# Minibinder design review: putative pterin-4-alpha-carbinolamine dehydratase

The target was a putative pterin-4-alpha-carbinolamine dehydratase from Roseobacteraceae.

Target sequence: MTESHSQSDLLDHKDLLAHMPKGWTLSETKDEMSKTFEFANFASAFGWMTHVALVSEKMNHHPQMLYTYRIVEATLTTHDAGGLTQKDIKLAHTMNEAAGHA

Starting binder: MKRSKERDEEILEEFLEEFDEVLDKIDYYVEKFKEENDDEETLRRLRDNMAEQALKMMLRRLKGKVDADDFVKVAKKLRRKAREFLER

Computed backbone of the complex, before any changes:
């Protein structure tokens, strides 16, 4: 598959439903997905965010995060494609595994 | 009042220790990623940005927990810790 910033990278509805990472929820418009992560304390949440930030830089794909103390609300989408792509799925799995939510 | 002030001092020390732990975790993950990544400039920028975000969040939490005089004292110490971290 040739990597591009086009709508051809969008996930099929069937593939999306079959491969949604555990605990992630589609938006009503089905162009974003989100999950809330809760950690034991501030330092654990921030360590997790640092790990995710490092992976995100390597992938050149970054989530939106809203952080309140030890709760992090994460949102994923691929802006250039106008919806969800395999990059979103891959990063969501990494975020789950790093938090222990496999 | 005496008991309240003593509790405030314990809270202040806990904040300072928690920030040290956060800074240590930042460097722990950055050091692990250096083993697999040669882009030291990007890793340095990310490291420093994470410390700045952590500082902002610690200050926001502290402001809700202590009076203004104690906030100023602890905020200066937190900012000093962040500055020293950024210089390492």
């Amino acid at each position: 598959m040739t990597e591009s910033h086009s709508q051809s990278d969008l996930l099929d509805h069937k593939d999306l439903l079959a491969h949604m990472p555990k605990g992630w929820t589609l938006s009503e418009t089905k162009d974003e997905m989100s999950k809330t992560f809760e950690f034991a304390n501030f330092a654990s949440a921030f360590g997790w965010m640092t790990h995710v930030a490092l992976v995100s830089e390597k992938m050149n794909h970054h989530p939106q995060m809203l952080y309140t103390y030890r709760i992090v609300e994460a949102t994923l989408t691929t802006h250039d494609a106008g919806g969800l792509t395999q990059k979103d799925i891959k990063l969501a799995h990494t975020m789950n595994e790093a938090a222990g939510h496999a | 009042m005496k008991r309240s002030k003593e509790r405030d001092e314990e809270i202040l020390e806990e904040f300072l220790e928690e920030f040290d732990e956060v800074l240590d975790k930042i460097d722990y993950y950055v050091e692990k990623f250096k083993e697999e990544n040669d882009d030291e400039e990007t890793l340095r920028r990310l490291r420093d940005n994470m410390a700045e975000q952590a500082l902002k969040m610690m200050l926001r939490r502290l402001k809700g927990k202590v009076d203004a005089d104690d906030f100023v004292k602890v905020a200066k110490k937190l900012r000093r810790k962040a500055r020293e971290f950024l210089e390492r």

All structures and binding outcomes here were predicted from modeled complexes, not measured.

## Trial 1: L46I

The predicted effect of L46I on binding was favorable. On the binder's second helix, L46 had rested against target A53 and L54; isoleucine kept both and also reached target E57. Binder R45 gained a salt bridge to that glutamate, while first-helix contacts shifted, with some lost. The beta-branched side chain may have seated better against the target helix. The mutant became the baseline.

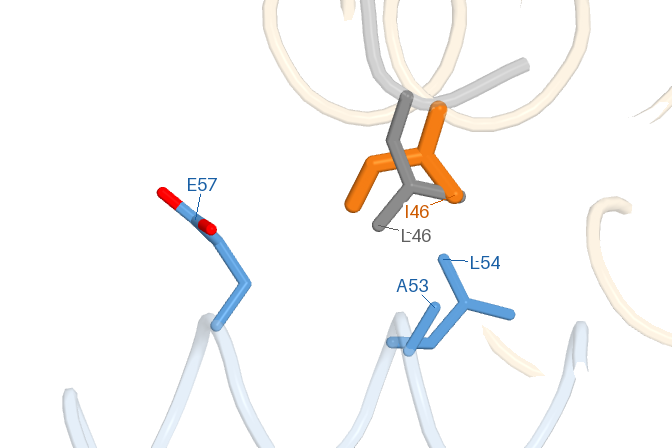
L46I beside target A53, L54 and E57, with the old side chain gray, the new one orange and target residues blue. These views use one predicted model apiece and draw its polar contacts as dashes; the discussion ignores those that don't recur across predictions.

## Trial 2: M50F

The M50F mutant was predicted to bind less avidly than the baseline. Phenylalanine kept this second-helix position's contacts with target F46, M49 and T50 and added A53, but binder Y29 lost touch with target T50. A large, rigid ring may have fitted less comfortably than flexible methionine. M50 stayed.

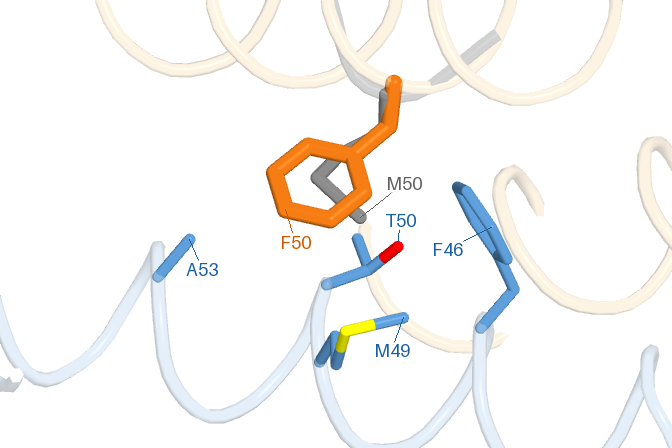
M50F with target F46, M49, T50 and A53.

## Trial 3: Q53F

In the prediction, Q53F left binding about as tight as before. Q53, on the second helix, had touched target F46 and hydrogen-bonded to Y67. Phenylalanine instead lay against target F46, M49 and Y67, so added nonpolar contact may have offset the lost bond. It was not kept.

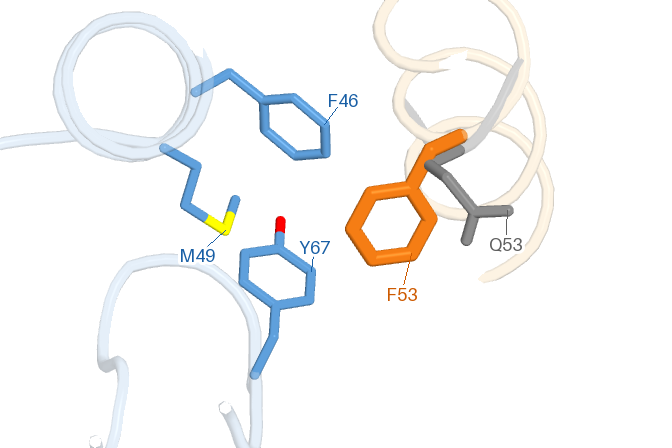
Q53F with target F46, M49 and Y67.

## Trial 4: R45P

The computed effect of R45P on binding was neutral. The second helix lost its salt bridge to target E57, while binder N37 gained packing and a hydrogen bond with target K58. Either the bridge contributed little or the new contacts compensated. R45 stayed.

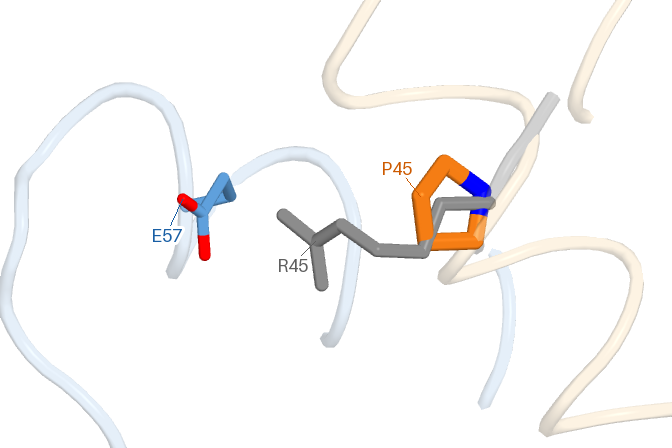
R45P with target E57.

## Trial 5: A54E/M58K

The A54E/M58K mutant was predicted to bind far less avidly than the baseline. On the second helix, A54 had sat against target F46 and M58 against target F42. The mutant could not be placed reliably, leaving no new contacts to interpret. Burying charges against aromatic rings was a plausible cause, though neither mutation was tested alone. Both were discarded.

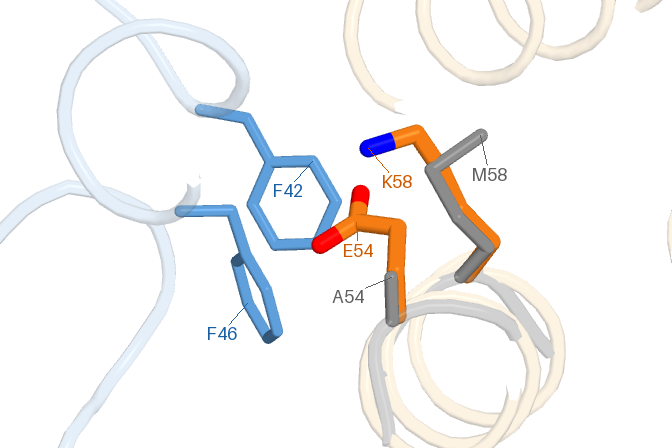
A54E/M58K laid onto the earlier design's pose, with target F42 and F46.

## Trial 6: A54L

As modeled, A54L left the binder holding the target less tightly. Leucine reached target F42 as well as F46, and other binder residues gained contacts, but binder Q53 lost both its contact with target F46 and its hydrogen bond to Y67. Even nonpolar bulk seemed to disturb the neighbors, suggesting a space suited to a small residue. A54 stayed.

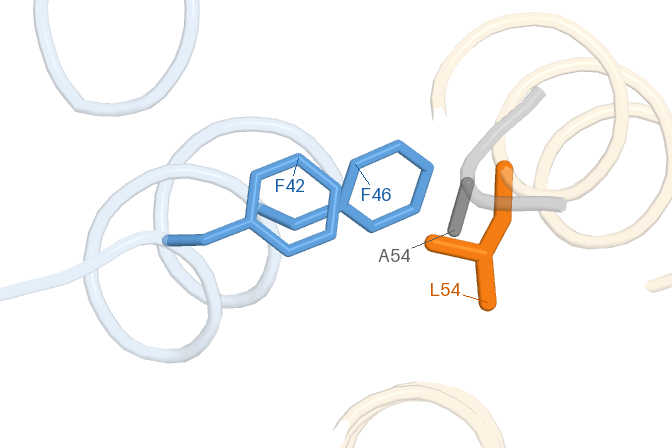
A54L with target F42 and F46.

## Trial 7: E36R/R45H

The predicted effect of E36R/R45H on binding was unfavorable. E36, in the binder loop between the first two helices, had only grazed target K58; arginine put a like charge beside that lysine. H45 lost the salt bridge to target E57. Since R45P had tolerated that loss, repulsion was a reasonable suspect, but E36R was not isolated. Neither mutation was kept.

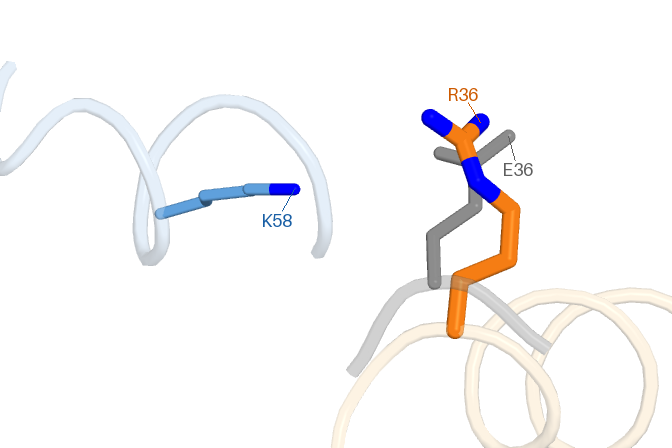
E36R with target K58.

## Trial 8: R45Q/M57F

The R45Q/M57F mutant was predicted to bind less avidly than the baseline. Q45 gave up the salt bridge to target E57. Farther along the second helix, F57 kept methionine's contacts with target F42 and Y67 and added F46, while binder Q53 lost its hydrogen bond to target Y67. Crowding by the ring, the missing bridge or both could have been responsible. The pair was dropped.

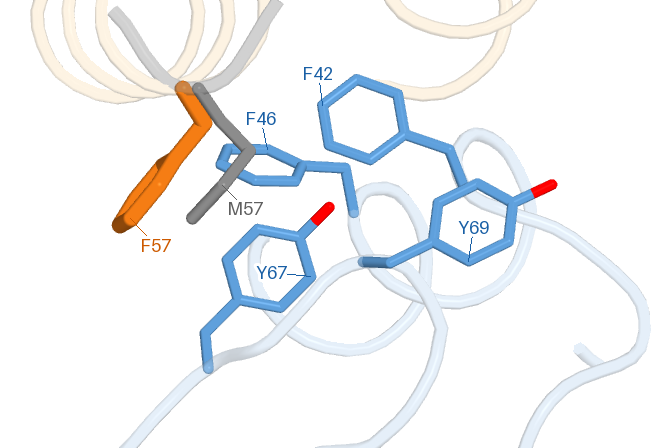
M57F with target F42, F46, Y67 and Y69.

## Trial 9: D38I/E41A

In the prediction, D38I/E41A left the binder gripping the target more tightly. Neither original residue had made a lasting target contact. In the loop, I38 now leaned on target K58, plausibly along the lysine's hydrocarbon stem, while A41 on the second helix remained off the interface. Binder K25, F33 and E36 also gained packing against target G47, H51 and K58, respectively. The mutations' contributions could not be separated, and both entered the baseline.

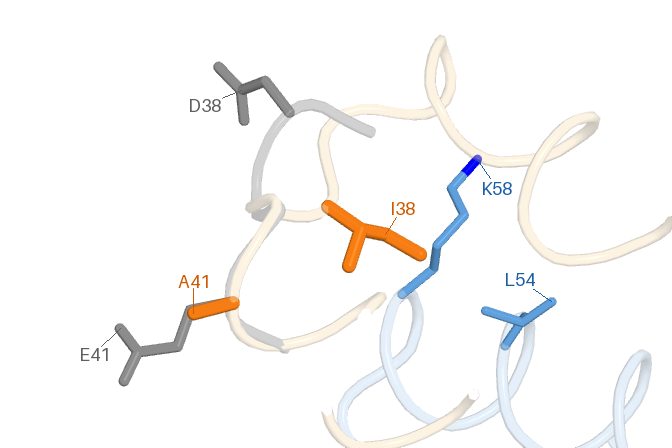
D38I/E41A with target L54 and K58, the old binder laid onto the new pose.

## Trial 10: Y29N

The computed effect of Y29N on binding was neutral. On the first helix, Y29 had covered target G47 and H51. Asparagine touched target G47 and T50 and hydrogen-bonded to the G47 backbone, while binder K25 lost contact with that glycine. The polar bond may have made up for the missing ring. Y29 stayed.

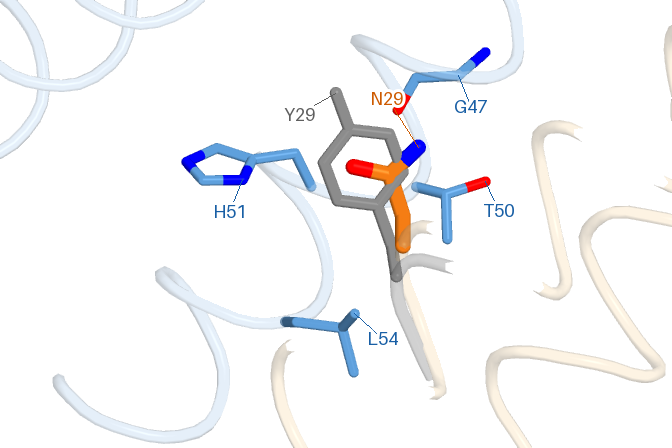
Y29N with target G47, T50, H51 and L54.

## Trial 11: M50H

The M50H mutant was predicted to bind much as the baseline did. Histidine preserved the contacts with target F46, M49 and T50 and added a hydrogen bond to T50. Its smaller size or that bond might explain why this ring was tolerated where phenylalanine was not. It was not adopted.

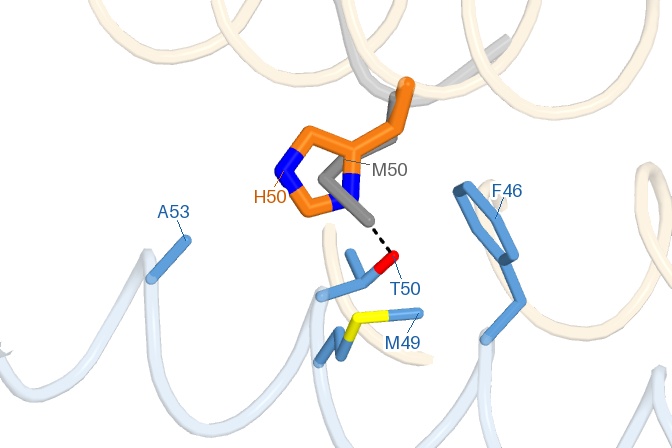
M50H with target F46, M49, T50 and A53.

## Trial 12: E18P

As modeled, E18P left binding about equally tight. E18, on the first helix, had rested on target F42, whereas proline only brushed F42 and A43. Binder M57 gained contact with target F46 and Y69, and binder Q53 slipped off target F46. The glutamate appeared dispensable, but the baseline was unchanged.

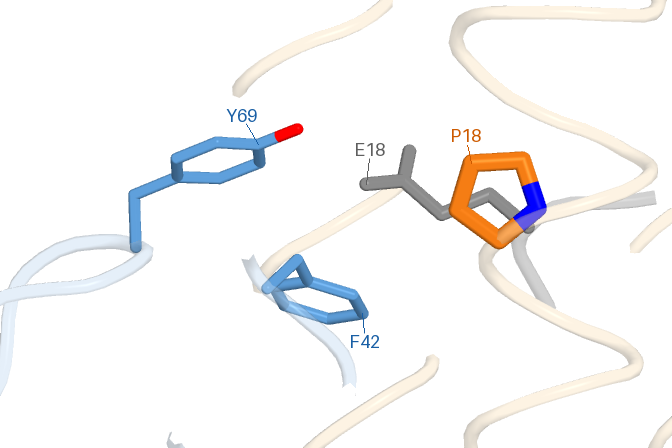
E18P with target F42 and Y69.

## Trial 13: Y29E

The predicted effect of Y29E on binding was neutral. Glutamate retained the contacts with target G47 and H51, added T50 and hydrogen-bonded to H51. As with asparagine, polar bonding seemed able to replace aromatic packing without surpassing it. Y29 was retained.

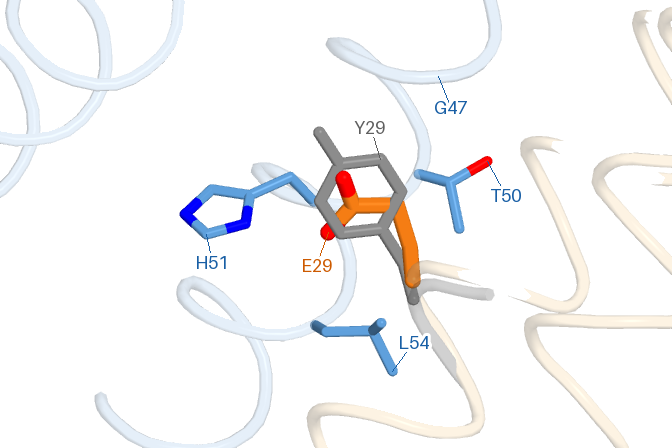
Y29E with target G47, T50, H51 and L54.

## Trial 14: E21Q

The E21Q mutant was predicted to bind about as well as the baseline. Both side chains merely skimmed target A43 from the first helix, suggesting that charge mattered little at this peripheral position. E21 stayed.

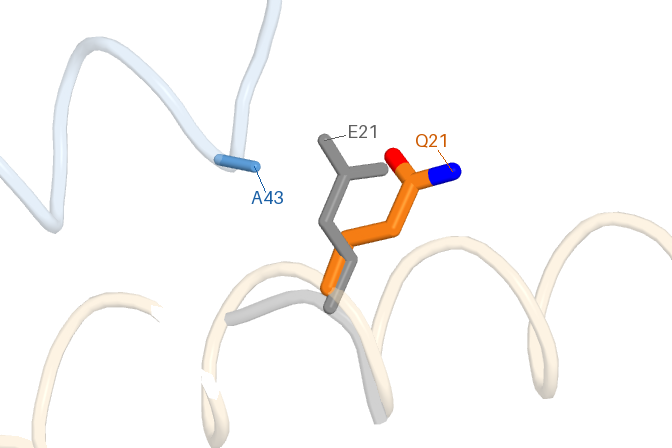
E21Q with target A43.

## Trial 15: Q53L

In the prediction, Q53L left the binder attached about as tightly. Leucine kept the contact with target F46 and replaced the hydrogen bond to Y67 with packing. Binder M57 picked up target F46, while binder F33 lost target K58. As with Q53F, the exchange appeared even, and it was not kept.

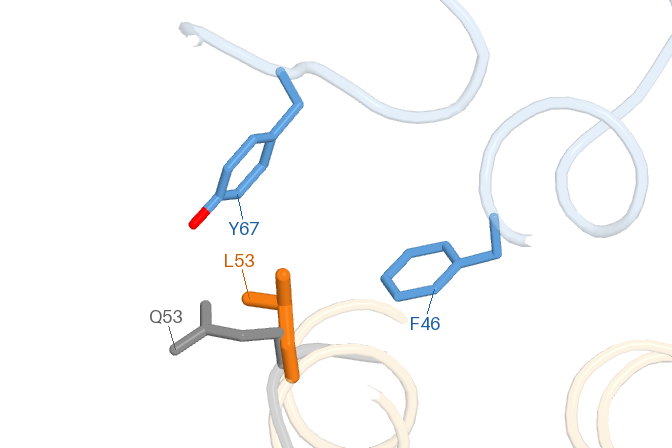
Q53L with target F46 and Y67.

## Trial 16: M57E

The computed effect of M57E on binding was favorable. Like methionine, the binder's new glutamate lay against target F42 and Y67, but it also hydrogen-bonded to the backbone of target Y69. Its methylene groups presumably preserved the packing while its carboxylate supplied an anchor, outweighing the contact lost between binder Q53 and target F46. The mutation was kept.

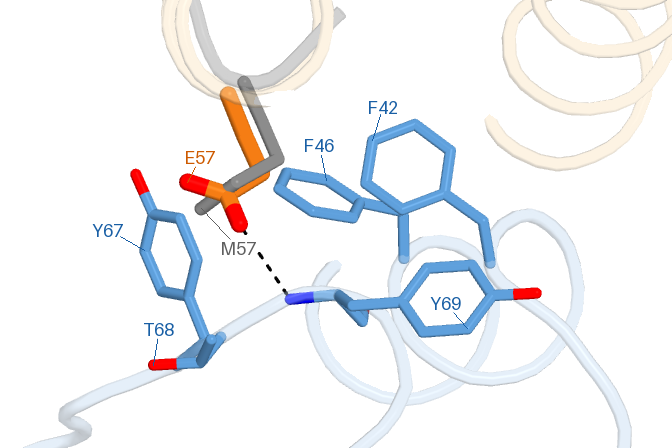
M57E with target F42, F46, Y67, T68 and Y69.

## D38I/E41A/L46I/M57E

The best design overall carried D38I/E41A/L46I/M57E. It was predicted to bind far better than the starting binder, and its interface was modeled with confidence.

Final binder: MKRSKERDEEILEEFLEEFDEVLDKIDYYVEKFKEENIDEATLRRIRDNMAEQALKEMLRRLKGKVDADDFVKVAKKLRRKAREFLER

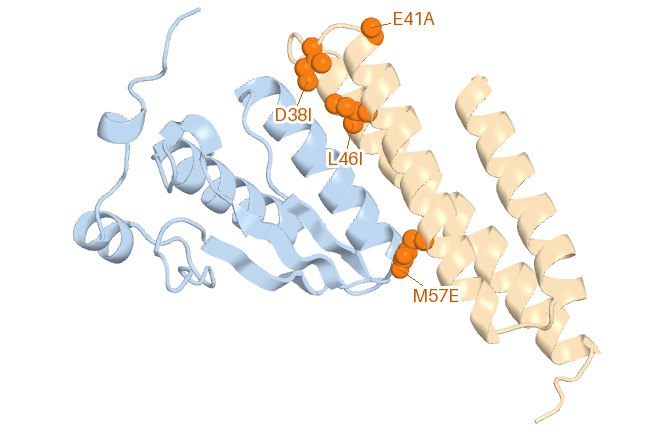
The final complex, with the target pale blue, the binder pale orange and side chains that differ from the start as orange spheres.

## What the predictions favored

Around target F42 and F46, the predictions favored close nonpolar cover, supplied by binder V22, M50, A54 and M58. Position 54 did best as a small alanine, and position 50 accepted methionine or histidine. More contact did not ensure improvement: M50F and A54L each touched more of the target and fared worse.

Beside that patch, near target Y67 and Y69, they favored a glutamate at binder position 57 that could both pack and hydrogen-bond to the backbone. Binder position 53 accepted glutamine, leucine or phenylalanine, and positions 18, 21 and 29 were indifferent to the mutations tried.

Along target H51 to K58, binder F33 supplied aromatic packing, and isoleucine was preferred to leucine at binder position 46. Target K58 was best met by a loop bearing acidic E36 and nonpolar I38, the latter tested only alongside E41A. The salt bridge from binder R45 to target E57 appeared replaceable, although both double mutants that removed it fared worse.

The predictions argued against phenylalanine at binder position 50 and added bulk at 54. On the less certain evidence of paired mutations, they also disfavored a positive charge facing target K58, phenylalanine at binder position 57 and, most strongly, charges at binder positions 54 and 58 together.